Researcher: This site on a Pantoea HTH luxR-type domain-containing protein is crowded with arginines and lysines, with nonpolar side chains exposed among them. An antibody Fv has to meet both kinds of chemistry at once.

The target: MLRVIGKHGENVFLTDKEIAVIGFYMTGMKLQQIACRTGMDVLKIRYHKRRVMRKLGVKNNKELILWFIANRPSFSLEEREG

The starting Fv: VH: QVQLQESGPGLVKPSETLSLTCTVSGFFDDDDTFHWVRQAPGKGLEWLGVIDSDGTPHYNTPFTSRLTISVDTSKNQFSLKLSSVTAADTAVYYCARQDQDDTYHWGQGTLVTVSS VL: EIVLTQSPDFQSVTPKEKVTITCRASQSVEDDLHWYQQKPDQSPKLLIKHASTLLSGIPSRFSGSGSGTDFTLTINSLEAEDAATYYCQQGYDSQHTFGQGTKLEIK

The two are predicted to dock like this:
Amino acid sequence: MLRVIGKHGENVFLTDKEIAVIGFYMTGMKLQQIACRTGMDVLKIRYHKRRVMRKLGVKNNKELILWFIANRPSFSLEEREG
Amino acid sequence: QVQLQESGPGLVKPSETLSLTCTVSGFFDDDDTFHWVRQAPGKGLEWLGVIDSDGTPHYNTPFTSRLTISVDTSKNQFSLKLSSVTAADTAVYYCARQDQDDTYHWGQGTLVTVSS
Amino acid sequence: EIVLTQSPDFQSVTPKEKVTITCRASQSVEDDLHWYQQKPDQSPKLLIKHASTLLSGIPSRFSGSGSGTDFTLTINSLEAEDAATYYCQQGYDSQHTFGQGTKLEIK
């Protein structure tokens, strides 16, 4: 479980699966590749990605990427503590 | 407003293949998924399966041996084929698009009758 | 497979009354539970997504609540046009399912 700040300043909690999906996505993997790596089916990966985006308040992949870049240091610190 | 339109034959003989196409107005978004749902006369809604824009389908378990869903992004279409049909497959067939905000946009539906 | 069980199957109600329809999931679907209205010979119409988010253009007399396994659709001050069959639907797992439906009639 990771606590982050959403696009609009709200506290957001991400599950371990959500963290993994976003982490792989930000390395440039397509959802099919993430499915192969994680053993989850693509629909489950799409579900987790859509849920992260909804929690964060981002509406598209560009906004998600910009959010990730801005929050990268917090994301890394929270992962080490968990 | 997003529009979907089902097309295909309204009458199919038993043991043959039911084939339908859904035409979607607008762009296929990478995160959109496309569903087929049916409703037998007087019955509830039954989810058949889904396909994403990359062409990866998932089927409702009882249909895995008979159902094929495919997508043609160049035509903004996705399709359903259901083989070896019986009278139990008589239904209104709906296509639907699930966008990345989880809003579902439904077609008008098309009745397919399986009869000799 | 996640089974969605609605209650009641059928209800006949007087206009202006409050109606409550429930949907119980066989396992948690978090908040990935949606409500549809379907009138005879029409496509399903999405009313509420993610348990409680009312879609644009849907009258405010409709509301949804719940999370996990127990969900409720509420219609405050029923109108004659609300006579329809209502379905819940989950998209949480890769095997999407619908509830069996609840038919509302207005008396």

Modeller: All structures here are modelled, and every verdict on binding is a prediction from them, not a measurement. Numbering runs sequentially along each chain, not by an antibody scheme. Each variant is compared with the reference, the best design so far.

Researcher: Would swapping the starting design for heavy-chain T33D improve predicted binding?

Modeller: No, it is a large setback. This CDR-H1 threonine rests against target R46. Aspartate could in principle pair with arginine, but the variant has no reliable modelled placement, so contacts cannot explain the result.

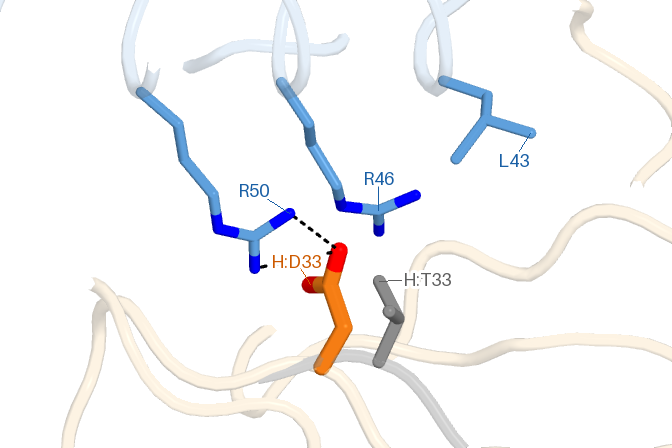
Heavy-chain T33D by target L43, R46 and R50, with the old side chain gray, the new one orange and target residues blue. Each close-up shows one of several predicted models, with close polar atoms joined by dashes; the text counts only contacts that most of the models share.

Researcher: Would heavy-chain D31E be a gain or a loss?

Modeller: A predicted gain, and it becomes the reference. This CDR-H1 residue keeps its salt bridges to target R46 and K49 and its backbone hydrogen bond to R50, and now also touches and hydrogen-bonds to target N61. The extra methylene probably supplies reach without sacrificing charge.

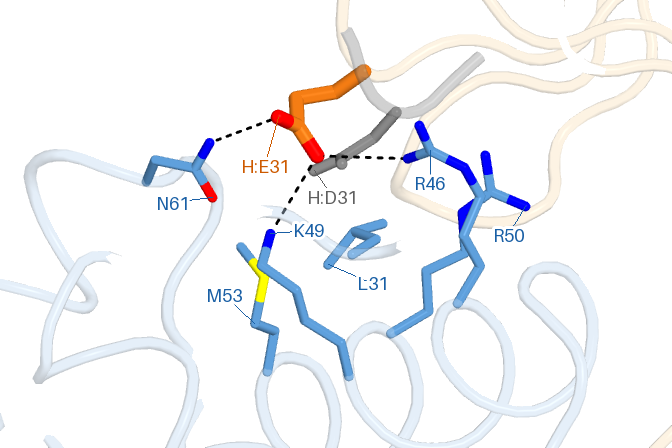
Heavy-chain D31E among target R46, K49, R50, M53 and N61.

Researcher: True or false: heavy-chain Q100W is predicted to bind less tightly than the reference.

Modeller: False; predicted binding is roughly equal, so glutamine stays. In CDR-H3, tryptophan keeps contact with target M53 and adds V58 and K59, but both this position and heavy-chain E31 lose hydrogen bonds to target N61. The changes may cancel.

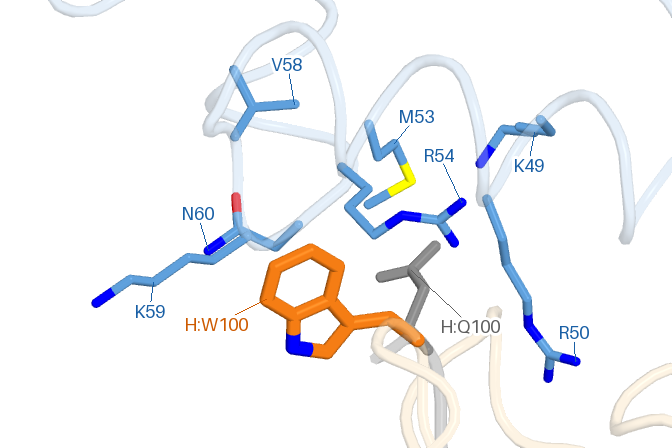
Heavy-chain Q100W near target M53, V58 and K59.

Researcher: Does heavy-chain Q100P with light-chain D31N/D32E/Y92D bind less well?

Modeller: Yes, far less well in the prediction, with no dependable pose. The substitutions remove the amide that bonds to target N61, a charge paired with target R51 and R54, and the ring against target Y47. None can be singled out.

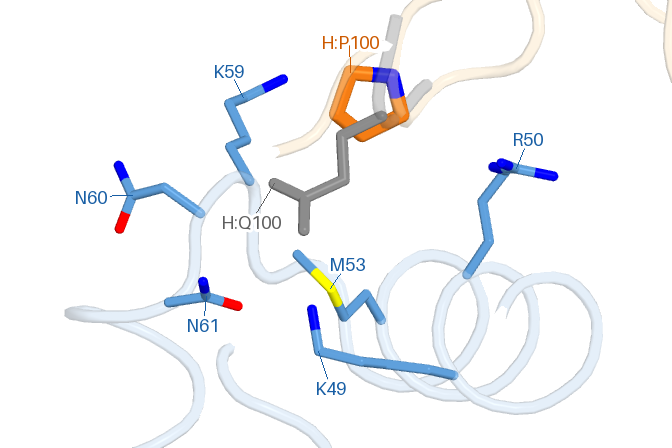
Heavy-chain Q100P near target M53, K59 and N61.

Researcher: Will heavy-chain D99W let the binder engage more strongly?

Modeller: No, less strongly, as modelled. Either residue at this CDR-H3 position only grazes target R50. However, heavy-chain E31 loses its packing against target N61, and heavy-chain Q98 against target R50, so the bulky ring may act indirectly.

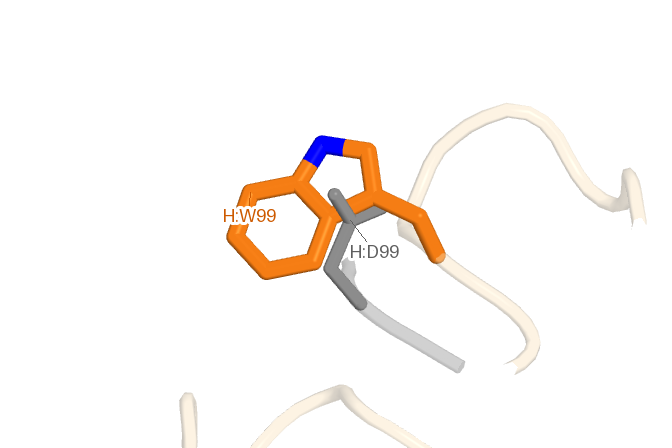
Heavy-chain D99W, with no target residue near enough to draw.

Researcher: Would switching to heavy-chain E31T/T33Q with light-chain H50Y/S94W improve things?

Modeller: No, it is a large predicted setback, and its placement is uncertain. It removes the carboxylate serving target R46 and K49, and puts larger rings where the light chain meets target R54 and L43. Lost charge or crowding could be responsible.

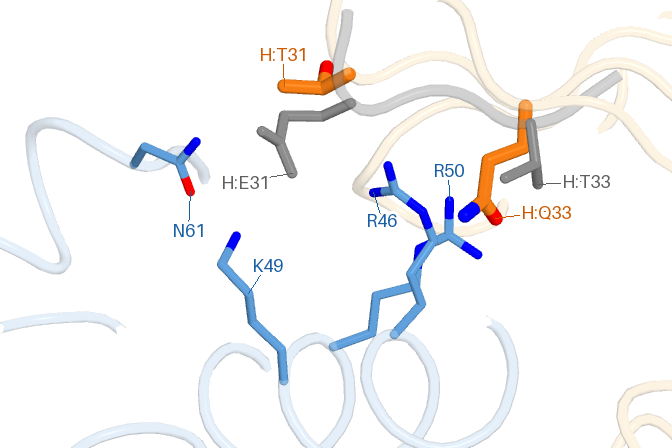
Heavy-chain E31T/T33Q laid onto the reference pose, beside target R46, K49, R50 and N61.

Researcher: Is light-chain S94D a gain or a loss?

Modeller: Neither, by prediction, and serine stays. This CDR-L3 position trades a hydrogen bond with target D41 for a like charge beside it, while still touching target L43. Heavy-chain H58 gains contact with that same aspartate, perhaps offsetting the repulsion.

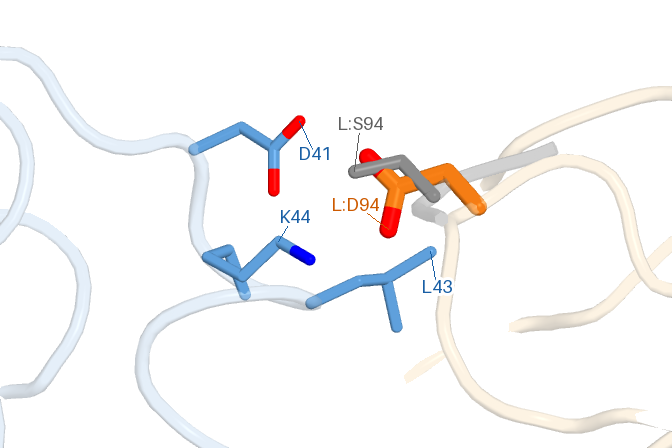
Light-chain S94D beside target D41, L43 and K44.

Researcher: True or false: light-chain D32E loosens predicted binding.

Modeller: True. This CDR-L1 residue leaves target Y47 to form salt bridges with R51 and R54. Meanwhile, light-chain D31 loses its bridge to target R51, and heavy-chain packing on target L43 and M53 diminishes. The glutamate seems to compete for arginines that already have partners.

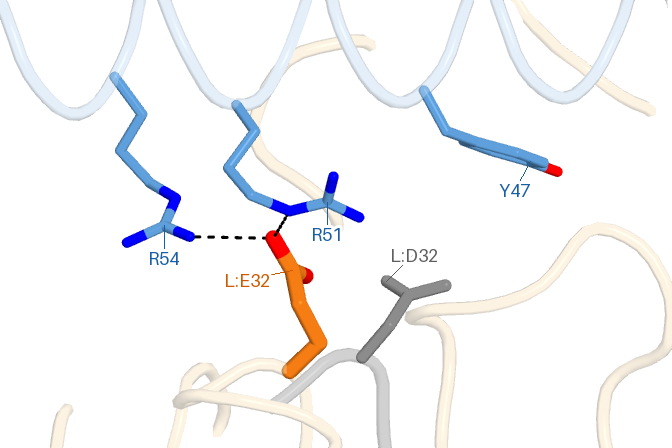
Light-chain D32E beside target Y47, R51 and R54.

Researcher: Does heavy-chain T33E/V50L/Q98W/D99E bind less well than the reference?

Modeller: Yes, it is expected to bind far less well. Heavy-chain E33 bridges to target R46 and R50, but heavy-chain E31 loses its bridge to R46. Heavy-chain W98 only skims target R50, where glutamine sits snugly. Again, new charge pairs may displace existing ones, though the substitutions' effects cannot be separated.

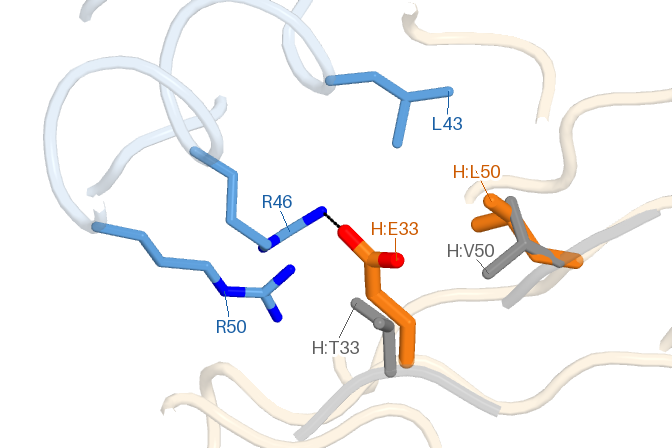
Heavy-chain T33E/V50L near target L43, R46 and R50.

Researcher: Will light-chain D31Y make the binder engage more strongly?

Modeller: No, less strongly in the model. Tyrosine lies against target R54 but gives up aspartate's salt bridges to R51 and R54. A new hydrogen bond from light-chain D32 to target Y47 apparently cannot compensate.

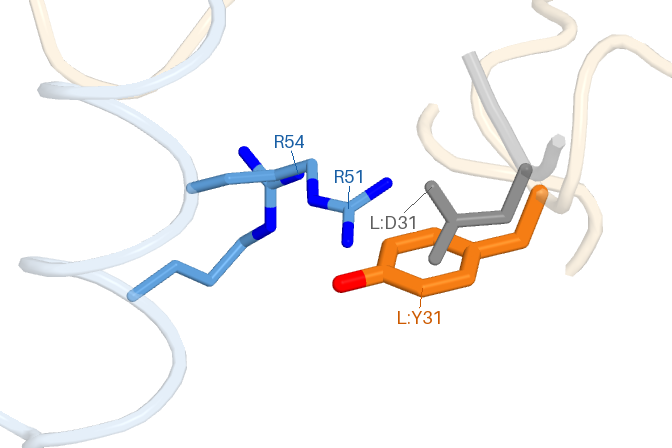
Light-chain D31Y beside target R51 and R54.

Researcher: Would light-chain Y92G improve on the reference?

Modeller: No, it is a predicted setback. This CDR-L3 tyrosine leans on target Y47 and makes a backbone hydrogen bond to target K44. Glycine hardly reaches either, which suggests that the position needs a side chain to cover the target's ring.

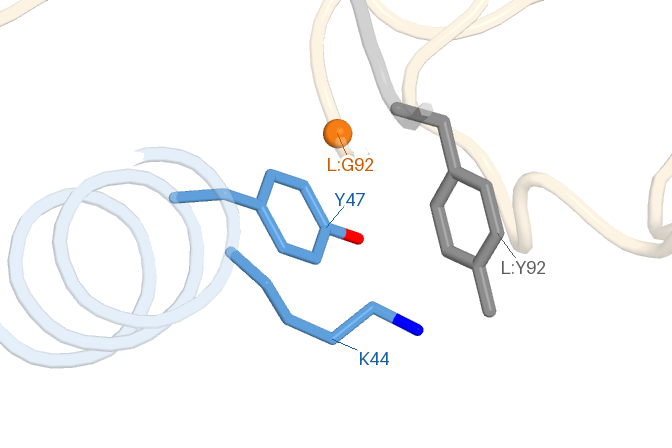
Light-chain Y92G beside target K44 and Y47.

Researcher: Would heavy-chain T33L be a gain or a loss?

Modeller: A computed gain, and it joins heavy-chain D31E in the reference. Threonine by now only brushes target R46 and R50, whereas leucine settles against target L43. That hydrophobic contact plausibly outweighs two losses at target R50: the backbone hydrogen bond with heavy-chain E31 and the packing from heavy-chain Q98.

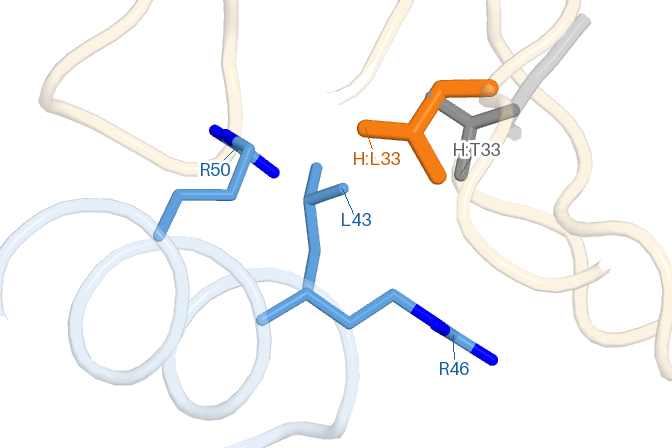
Heavy-chain T33L near target L43, R46 and R50.

Researcher: True or false: heavy-chain H58A binds less tightly than this reference.

Modeller: True, according to the prediction. The CDR-H2 histidine spans target D41, V42 and L43, while alanine reaches only L43. The pose shifts, and heavy-chain E31 loses its bonds to target K49 and N61.

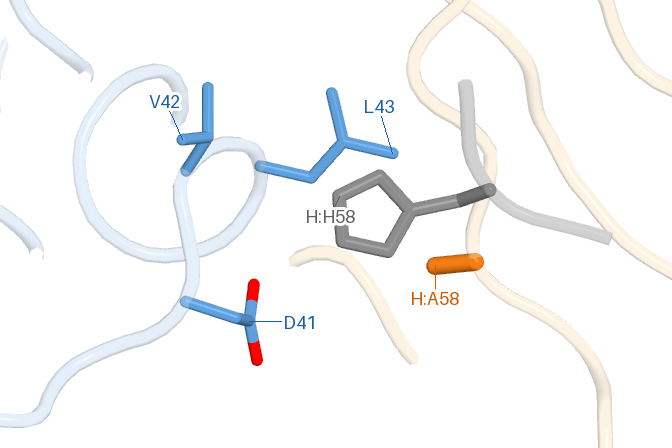
Heavy-chain H58A beside target D41, V42 and L43.

Researcher: Does heavy-chain H58N bind less well?

Modeller: Yes, predicted binding is weaker. Asparagine also retains only target L43. Polarity alone appears insufficient, and both replacements point to the breadth of the histidine ring as the useful feature.

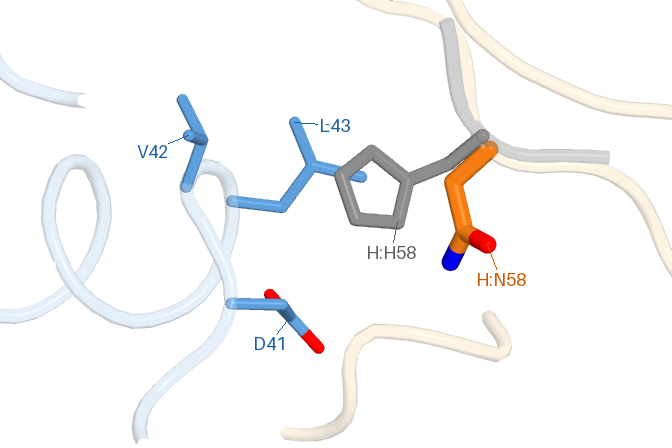
Heavy-chain H58N beside target D41, V42 and L43.

Researcher: Will heavy-chain E31Y/D99S with light-chain E30H/D32N engage more strongly?

Modeller: No, far less strongly by prediction, and no trustworthy pose emerges. Four acidic side chains disappear, including partners of target R46, K49 and R51. Poorer charge complementarity is a likely cause.

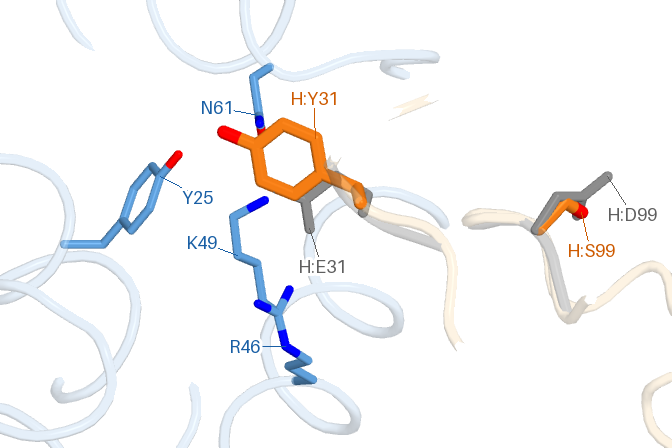
Heavy-chain E31Y/D99S laid onto the reference pose, near target Y25, R46, K49 and N61.

Researcher: Would swapping the reference for heavy-chain F34Y/T56N/P57T with light-chain Y92K improve binding?

Modeller: Yes, it is a predicted improvement, and all four carry forward. In CDR-H2, heavy-chain N56 adds target L43 to threonine's contact with V42. Heavy-chain T57 just brushes target L43, and heavy-chain position 34 still has no consistent target contact. Light-chain K92 loses the backbone hydrogen bond to target K44 but stays against target Y47, presumably through its methylene chain. Elsewhere, heavy-chain L33 moves from target L43 to R50, and heavy-chain E31 regains its backbone bond to that arginine. No single substitution can take the credit.

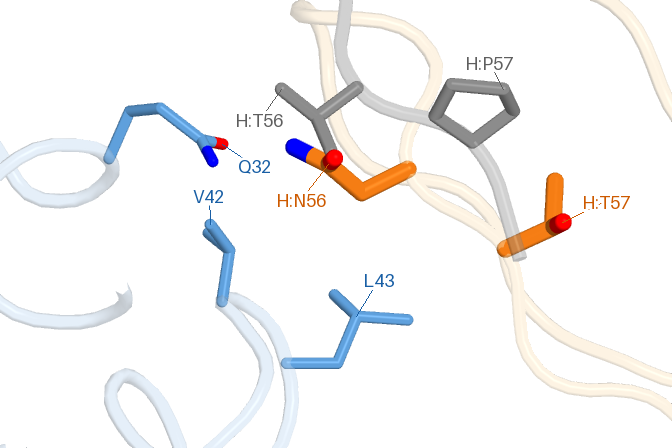
Heavy-chain T56N/P57T near target Q32, V42 and L43.

Researcher: Is heavy-chain V50L a gain or a loss?

Modeller: Neither, as computed, so valine stays. Leucine turns a glancing CDR-H2 contact with target L43 into a closer fit. The contacts do not show why this brings no benefit.

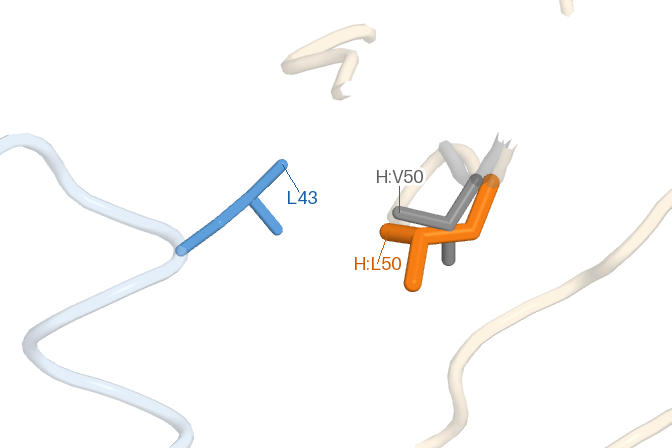
Heavy-chain V50L beside target L43.

Researcher: Which design comes out best overall?

Modeller: The one with heavy-chain D31E/T33L/F34Y/T56N/P57T and light-chain Y92K. It is predicted to bind far better than the start, with a confidently modelled interface.

Its sequence: VH: QVQLQESGPGLVKPSETLSLTCTVSGFFDDEDLYHWVRQAPGKGLEWLGVIDSDGNTHYNTPFTSRLTISVDTSKNQFSLKLSSVTAADTAVYYCARQDQDDTYHWGQGTLVTVSS VL: EIVLTQSPDFQSVTPKEKVTITCRASQSVEDDLHWYQQKPDQSPKLLIKHASTLLSGIPSRFSGSGSGTDFTLTINSLEAEDAATYYCQQGKDSQHTFGQGTKLEIK

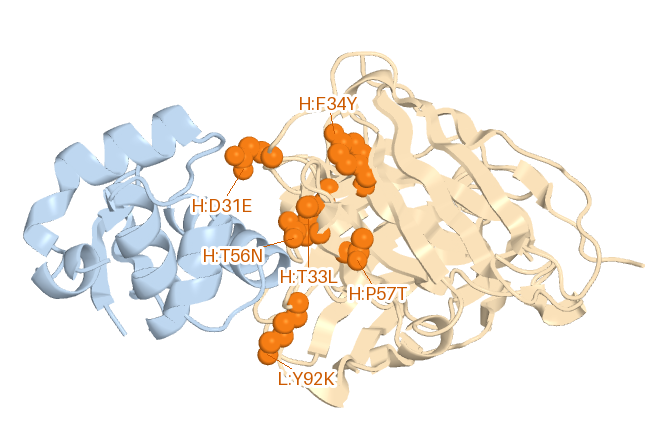
The final complex, with the target pale blue, the binder pale orange and side chains that differ from the start as orange spheres.

Researcher: What does this target want from a binder?

Modeller: The predictions favor well-placed acids. Heavy-chain E31 pairs with target R46 and K49 while reaching N61, heavy-chain D52 and D54 meet target R46, and heavy-chain D102 meets target R50. Light-chain E30 and D31 together cover target R51, R54 and K55.

Between those charges, they favor packing: leucine at heavy-chain 33, histidine at heavy-chain 58 over target D41 and L43, and a side chain at light-chain 92 long enough to lie against target Y47.

They disfavor removing paired acids, shrinking those packing residues, and placing tryptophan at heavy-chain 99. Even on this basic surface, an acid at heavy-chain 33 or a longer one at light-chain 32 lowers predicted binding, so weigh each new salt bridge against the contacts it may displace.